# Mutating a minibinder against a bacterial nucleotidyltransferase domain protein

The target, a bacterial polymerase beta nucleotidyltransferase domain-containing protein: MYKRKLSDMDKKEFINTISDIICLKKDMMFAYIFGSFISKDEFNDIDIGVYINDIEEGTILKYELELECELEAIIRIPVDVRIINNAPISFVYNILRNKVLILDNDKDLRSDFEGLIYKKYFDIQYLRNEYLREIVNAAI

The starting 67-residue minibinder: SEEAILKYKKKLAKKLIKYIDEKPPPYLKYYYFVVYGIDPSKAKAIELSDEEKEKIKKELEKFLEEN

Structure prediction before any mutation:
Amino acid sequence: MYKRKLSDMDKKEFINTISDIICLKKDMMFAYIFGSFISKDEFNDIDIGVYINDIEEGTILKYELELECELEAIIRIPVDVRIINNAPISFVYNILRNKVLILDNDKDLRSDFEGLIYKKYFDIQYLRNEYLREIVNAAI
Amino acid sequence: SEEAILKYKKKLAKKLIKYIDEKPPPYLKYYYFVVYGIDPSKAKAIELSDEEKEKIKKELEKFLEEN
Repeated sequence: MYKRKLSDMDKKEFINTISDIICLKKDMMFAYIFGSFISKDEFNDIDIGVYINDIEEGTILKYELELECELEAIIRIPVDVRIINNAPISFVYNILRNKVLILDNDKDLRSDFEGLIYKKYFDIQYLRNEYLREIVNAAI
Repeated sequence: SEEAILKYKKKLAKKLIKYIDEKPPPYLKYYYFVVYGIDPSKAKAIELSDEEKEKIKKELEKFLEEN
């Protein structure tokens, strides 16, 4: 495992470079950087979550890998790209808790997406807590 | 080039390992290809057993180790 450490200024320069590259992607509606790159002093790679208009399921992995290779060729730091249109609710919620918005081509779409994720996540957590409480009470 | 193809395969392998325990796992057709050698376009991906996941991890880790 190879850990990297960058100053806050250097991190901002990489964020700006990534934003400049991805802003040219007309099909990308919004994007976040998340993970240890923004949350910790040390990191292994840069995690990027992207929302892609009209993405087909069969092309998701190809899109992600090609964008990773394109970005890595320029910034020389490993990148992990995840298309988040239909990623699991808990995965996206964890992004939304601690992220940096780096592209926003459709503010209304992004706001609706974020709101739906929060609603679904907390609805699921409420139901799980009710079920667990019933099981514990029954066992007592 | 062969170097570019190998780099792409390594990134693919690392990505498949990274997300295999997600619920549901993404890329199920590719996981099925690793286990059974089936064309991903023909796979009926539903879920992976713990045994299938372990086999996939071992095969992909071996590939990364050897390359």

The target site combined a hydrophobic helical patch (Leu61, Leu65, Cys69) with acidic residues (Glu64, Glu68, Glu72) and a strand carrying Asp80 and Arg82. The starting binder met it mainly through helix 1, with help from helix 2. All structures and outcomes here were computed, by predicting each complex and evaluating its interface, and none was measured. Every mutation was made in the binder, on the best design so far.

## Design 1

Pro24→Gly came out behind the starting design in the prediction. This loop proline had no lasting target contact, and the mutant could not be placed reliably. Glycine may have loosened the loop, but the contacts offered no explanation.

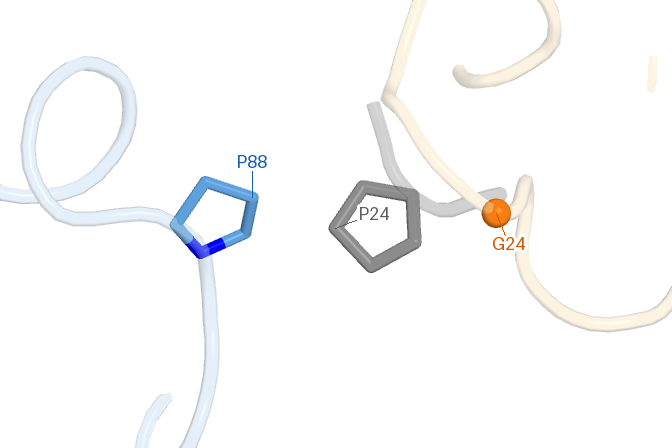
Pro24→Gly near target Pro88, with the old side chain in gray, the new one in orange and the target in blue. The close-ups each come from a single predicted structure, whose polar contacts are dashed; some don't hold up in repeat predictions, and the text doesn't count them.

## Design 2

Lys23→Ile was predicted to be deleterious. The lysine, also in the loop, had not engaged the target consistently, and the mutant's binding mode was uncertain, so the cause remained unclear.

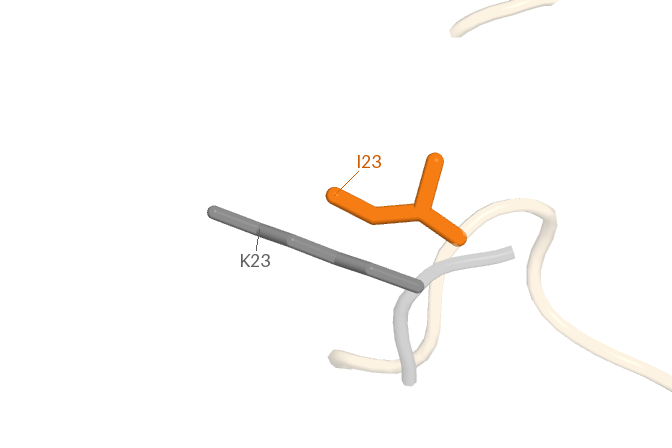
Lys23→Ile, with no target residue near enough to draw.

## Design 3

Together, Ala4→Glu, Tyr19→Arg and Pro24→Lys were predicted to be severely damaging. Of the original residues, only Tyr19 on helix 1 had held the target, hydrogen-bonding to its Asp80 and resting against Asp80 and Phe91. Losing that ring may have mattered, but no reliable complex emerged to show it.

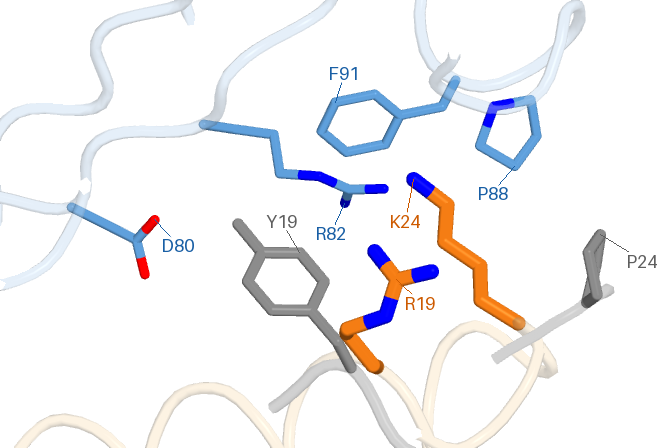
Tyr19→Arg and Pro24→Lys laid onto the earlier pose, with target Asp80, Arg82, Pro88 and Phe91.

## Design 4

With Tyr19→Arg, Glu22→Ser and Tyr27→Asp, the binder was predicted to bind more weakly. Besides replacing Tyr19, it gave up Glu22's salt bridge to target Arg82 and Tyr27's contacts with target Leu61 and Glu64. Where the new side chains settled was uncertain.

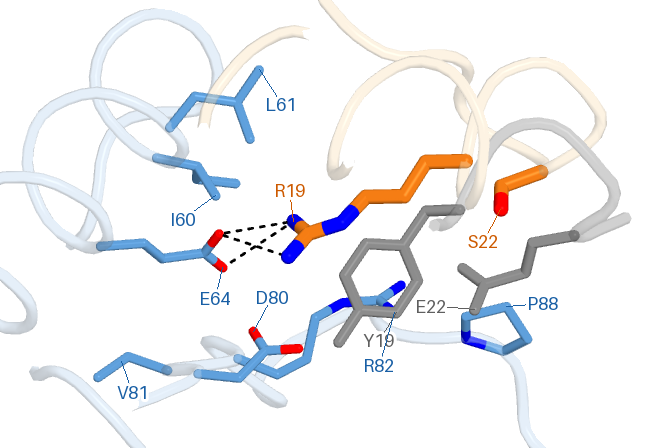
Tyr19→Arg and Glu22→Ser beside target Glu64, Asp80 and Arg82.

## Design 5

Lys11→Glu, Tyr19→Phe, Glu22→Arg and Tyr27→Gln came out far behind in the prediction. Binder Lys11 had paired with target Glu68 and Glu72, and binder Glu22 with target Arg82. Reversing both charges plausibly turned attraction into repulsion, although the mutant had no dependable placement and neither reversal was tried alone.

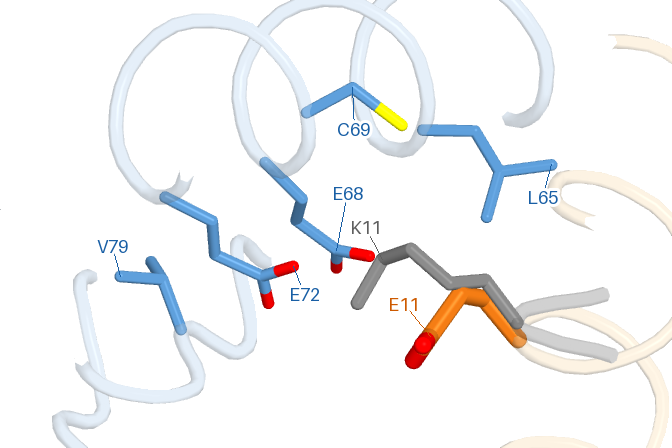
Lys11→Glu laid onto the earlier pose, with target Leu65, Glu68 and Glu72.

## Design 6

Tyr19→Arg, Lys23→Ile, Tyr27→Asn and Tyr36→Leu were predicted to be beneficial, and this became the best design so far. The binder shifted, and Arg19 formed a salt bridge with target Glu64 while lying against target Arg82 despite their like charges. Ile23 only grazed target Leu61, Asn27 brushed target Glu57 and Gly58, and position 36 still had no stable contact.

Elsewhere, binder Lys7 paired with target Glu72, Pro24 met target Glu57, and Tyr31 hydrogen-bonded to the target's Gly58 backbone. Binder Lys18 lost its hold on target Asp47 and Asp80, and Tyr30 left target Leu61. Since Arg19 had also appeared in designs 3 and 4, the gain probably depended on the combination.

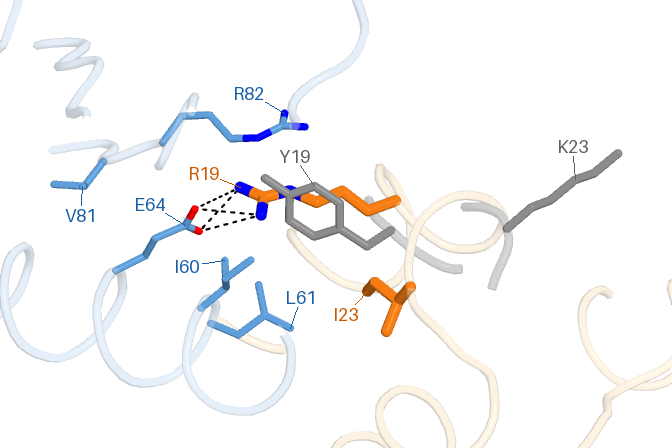
Tyr19→Arg and Lys23→Ile near target Leu61, Glu64 and Arg82, with the old binder laid onto the new pose.

## Design 7

Arg19→Tyr, Pro24→Phe and Asn27→Tyr fell far behind design 6 in the prediction. Restoring the two tyrosines alongside Phe24 gave no well-defined complex. Likely costs were Arg19's salt bridge to target Glu64 and Pro24's fit against target Glu57.

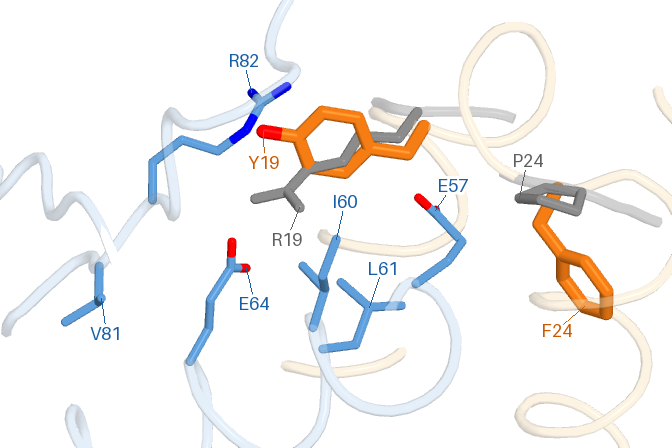
Arg19→Tyr and Pro24→Phe laid onto the earlier pose, with target Glu57, Glu64 and Arg82.

## Design 8

The combination of Leu16→Val, Lys18→Tyr, Arg19→Lys and Tyr31→Val was predicted to be strongly deleterious. Binder Leu16 and Lys18 had been marginal contacts. Valine could not supply Tyr31's hydrogen bond to target Gly58, and lysine kept Arg19's charge without its flat guanidinium group. Either loss could have contributed, but the binding mode was unresolved.

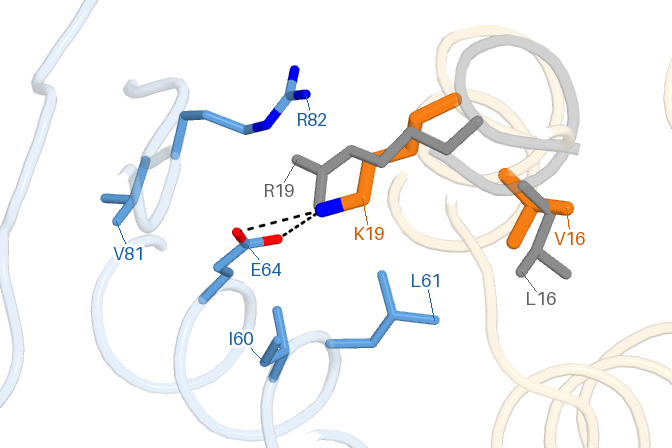
Arg19→Lys and Leu16→Val beside target Leu61, Glu64 and Arg82.

## Design 9

The Lys15→Asn mutant was predicted to bind far more weakly. From helix 1, Lys15 had lain across target Leu61 and Leu65, formed salt bridges with target Glu64, Glu68 and Asp80, and hydrogen-bonded to the target's Val81 backbone. Short, neutral asparagine presumably could neither span the leucines nor satisfy the acids, and the binder found no convincing position.

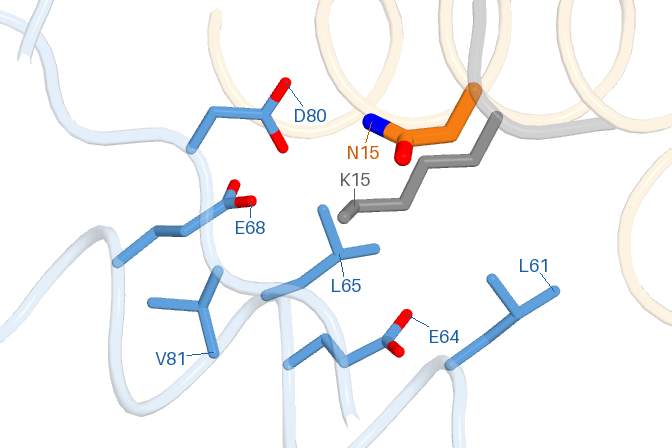
Lys15→Asn among target Leu61, Glu64, Leu65, Glu68, Asp80 and Val81.

## Design 10

Tyr8→Met, Arg19→Lys and Ile23→Tyr were predicted to be very damaging. Binder Tyr8 had covered target Leu65, and the new contacts could not be assigned. This second setback involving Lys19 suggested that charge alone might not suffice there, though other mutations accompanied it both times.

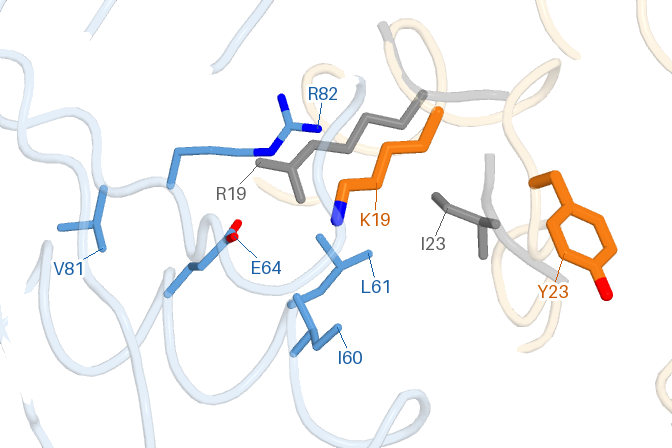
Arg19→Lys and Ile23→Tyr laid onto the earlier pose, with target Leu61, Glu64 and Arg82.

## Design 11

Ile5→Tyr, Asn27→Ile, Tyr31→Asp and Lys42→Ser left the binder far behind in the prediction. Ile27 settled against target Glu57 and Gly58, while positions 5 and 42 stayed out of the interface. Asp31 lost the tyrosine's hydrogen bond and scarcely reached target Leu61, and binder Lys11 lost a hydrogen bond to the target's Val79 backbone. A small carboxylate was probably a poor partner for that leucine.

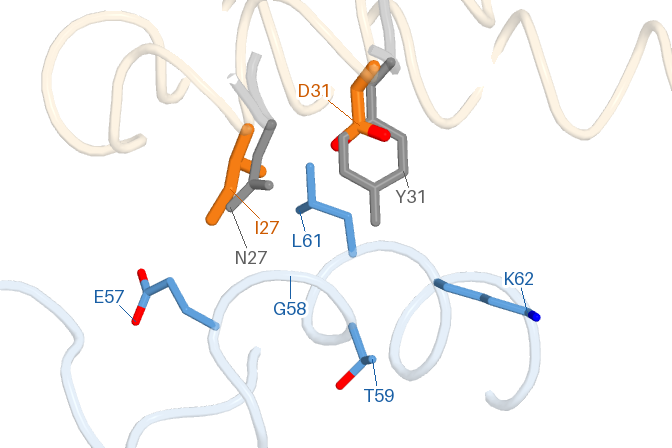
Tyr31→Asp and Asn27→Ile beside target Glu57, Gly58, Leu61 and Lys62.

## Design 12

Tyr31→Trp was predicted to be neutral, so design 6 remained the best design so far. This helix 2 residue kept its contact with target Leu61 and exchanged the hydrogen bond to target Gly58 for packing against target Lys62, apparently an even trade.

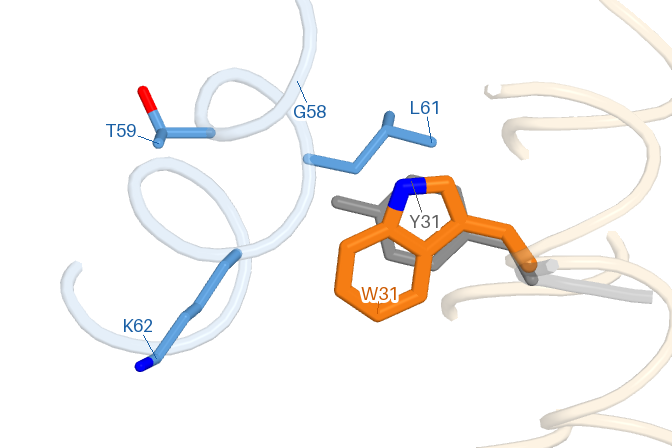
Tyr31→Trp beside target Gly58, Leu61 and Lys62.

## Design 13

With Arg19→Met, Glu22→Leu and Asn27→Ser, predicted binding was much weaker. Uncharged side chains could not replace the salt bridges from Arg19 to target Glu64 and from Glu22 to target Arg82. That was a plausible cause, although the mutant's orientation was uncertain.

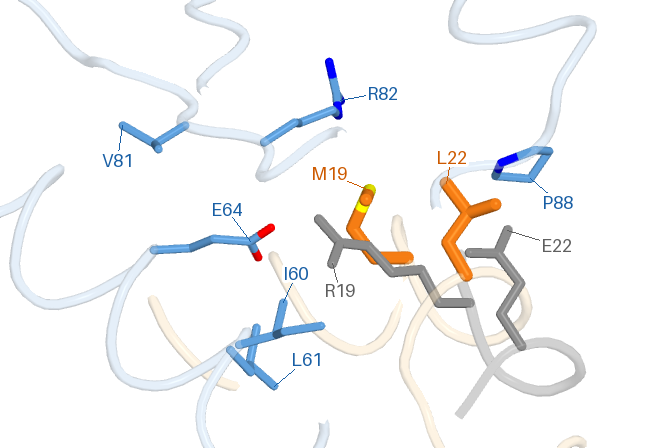
Arg19→Met and Glu22→Leu near target Glu64, Arg82 and Pro88.

## Design 14

Ile5→Tyr, Lys10→Arg, Glu22→Ser and Lys42→Ser were predicted to be deleterious. Only Glu22 had engaged the target, pairing with its Arg82 and leaning on its Pro88, and serine did neither. That loss was the likeliest explanation, though indirect effects of the other mutations remained possible.

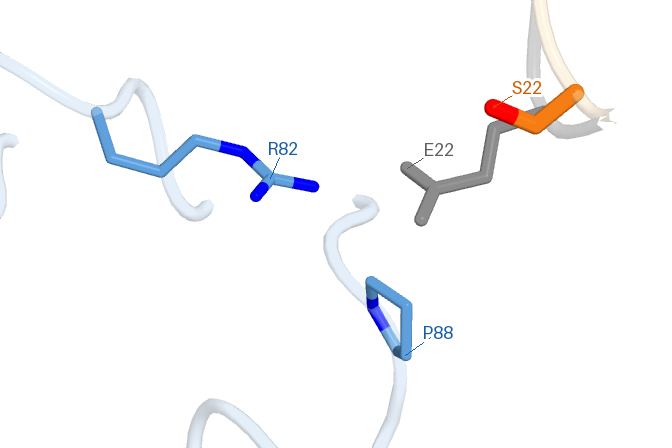
Glu22→Ser beside target Arg82 and Pro88.

## Design 15

Tyr8→Phe, Leu12→Val, Leu16→Met and Tyr31→Phe came out far behind in the prediction. Position 8 moved from target Leu65 to Cys69, while Val12 still met target Leu65 and Met16 remained peripheral. Phe31 lay against target Leu61 and Lys62 without the former hydrogen bond, and binder Lys7 lost its salt bridge to target Glu72. Small losses may have accumulated, but the contacts did not fully explain so large a drop.

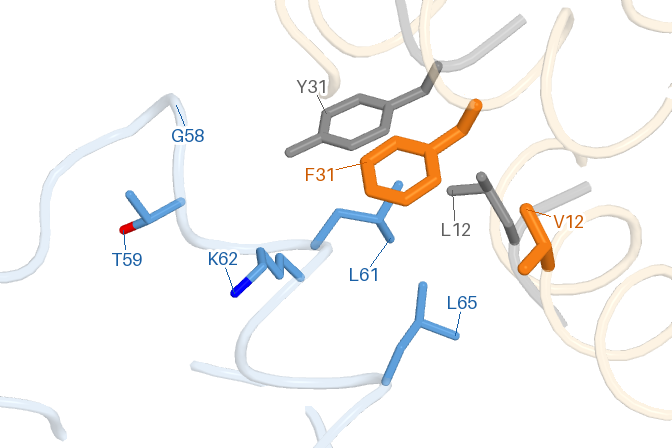
Tyr31→Phe and Leu12→Val with target Gly58, Leu61, Lys62 and Leu65.

## Design 16

Lys7→Tyr was predicted to be advantageous and was carried forward. In place of the salt bridge to target Glu72, this helix 1 tyrosine both hydrogen-bonded to the glutamate and packed against it. Neighbouring binder Tyr8 moved from target Leu65 to Cys69 and also hydrogen-bonded to Glu72. The snugger fit seemingly outweighed the lost charge pair.

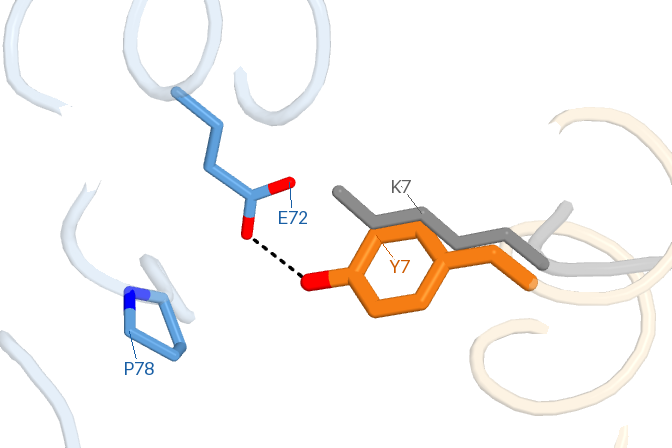
Lys7→Tyr beside target Glu72 and Pro78.

## Design 17

With Glu2→Pro, Tyr31→Trp and Ile38→Leu, the binder was predicted to bind more tightly than design 16, and all three were kept. Trp31 again gave up the hydrogen bond to target Gly58 and covered target Leu61 and Lys62. Positions 2 and 38 had no persistent target contact before or after. Because Trp31 alone had been neutral in design 12, the contacts left this gain unexplained.

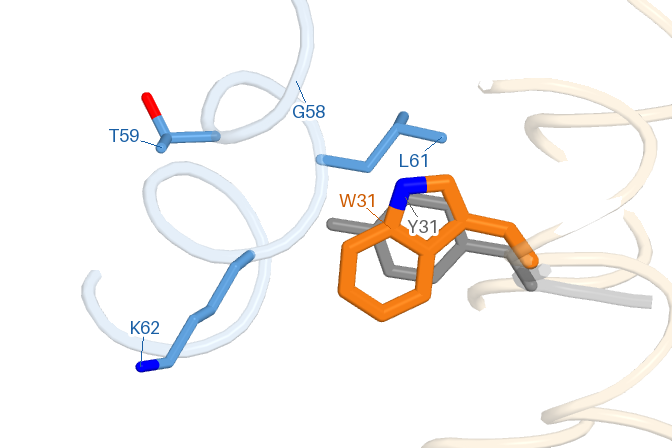
Tyr31→Trp with target Gly58, Thr59, Leu61 and Lys62.

## Design 18

Tyr7→His, Lys15→Met and Arg19→Tyr were predicted to be severely damaging relative to design 17. No trustworthy complex resulted. Methionine offered a long nonpolar chain but, like asparagine in design 9, no charge for target Glu64, Glu68 and Asp80. Losing Arg19's salt bridge and Tyr7's fit against target Glu72 may have added to the cost.

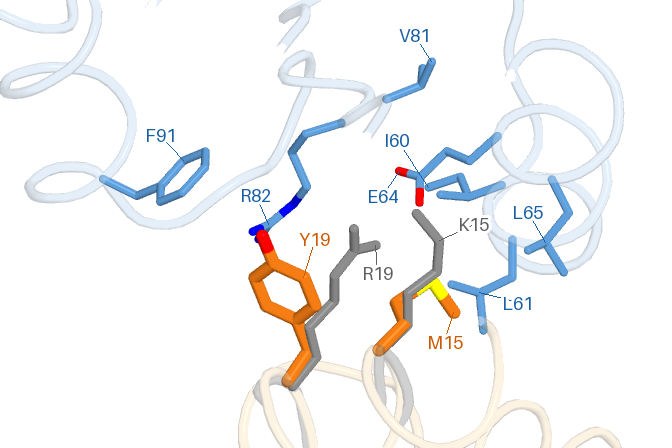
Lys15→Met and Arg19→Tyr laid onto the earlier pose, with target Leu61, Glu64, Leu65 and Arg82.

## What this target wants from a binder

Design 17 was the best overall and came out far ahead of the start in the prediction. It carried Glu2→Pro, Lys7→Tyr, Tyr19→Arg, Lys23→Ile, Tyr27→Asn, Tyr31→Trp, Tyr36→Leu and Ile38→Leu.

Its sequence: SPEAILYYKKKLAKKLIKRIDEIPPPNLKYWYFVVLGLDPSKAKAIELSDEEKEKIKKELEKFLEEN

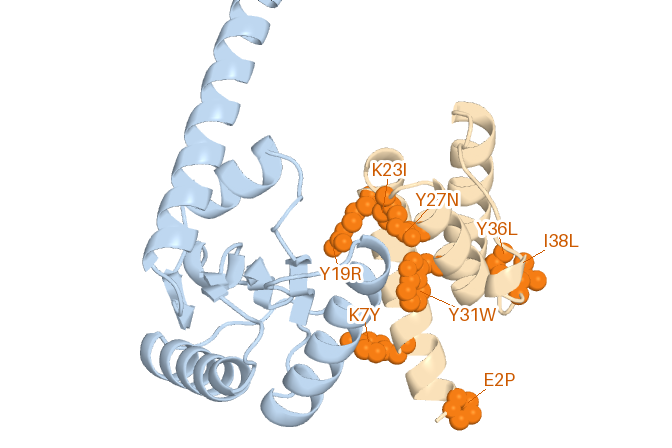
The final complex, with the target in pale blue, the binder in pale orange and side chains that differ from the start as orange spheres.

The predictions favored a helix whose long, positive side chains crossed the target's leucines to reach its acids. Binder Lys15 had the clearest support, and Lys11 played a similar role at target Leu65, Glu68 and Glu72. Further along, the favored arrangement paired binder Arg19 with target Glu64 and binder Glu22 with target Arg82, although that evidence came from combined mutations.

Around these charges, the predictions favored close packing: binder Tyr7 on target Glu72, Tyr8 on target Cys69, Leu12 on target Leu65 and Pro24 on target Glu57. Either tyrosine or tryptophan at binder position 31 suited target Leu61.

They disfavored a short, neutral residue at binder position 15 and, in the starting design, glycine at 24. Combinations that reversed the charge at 11, removed the acid at 22, replaced Arg19 or put a small side chain at 31 also consistently came out behind.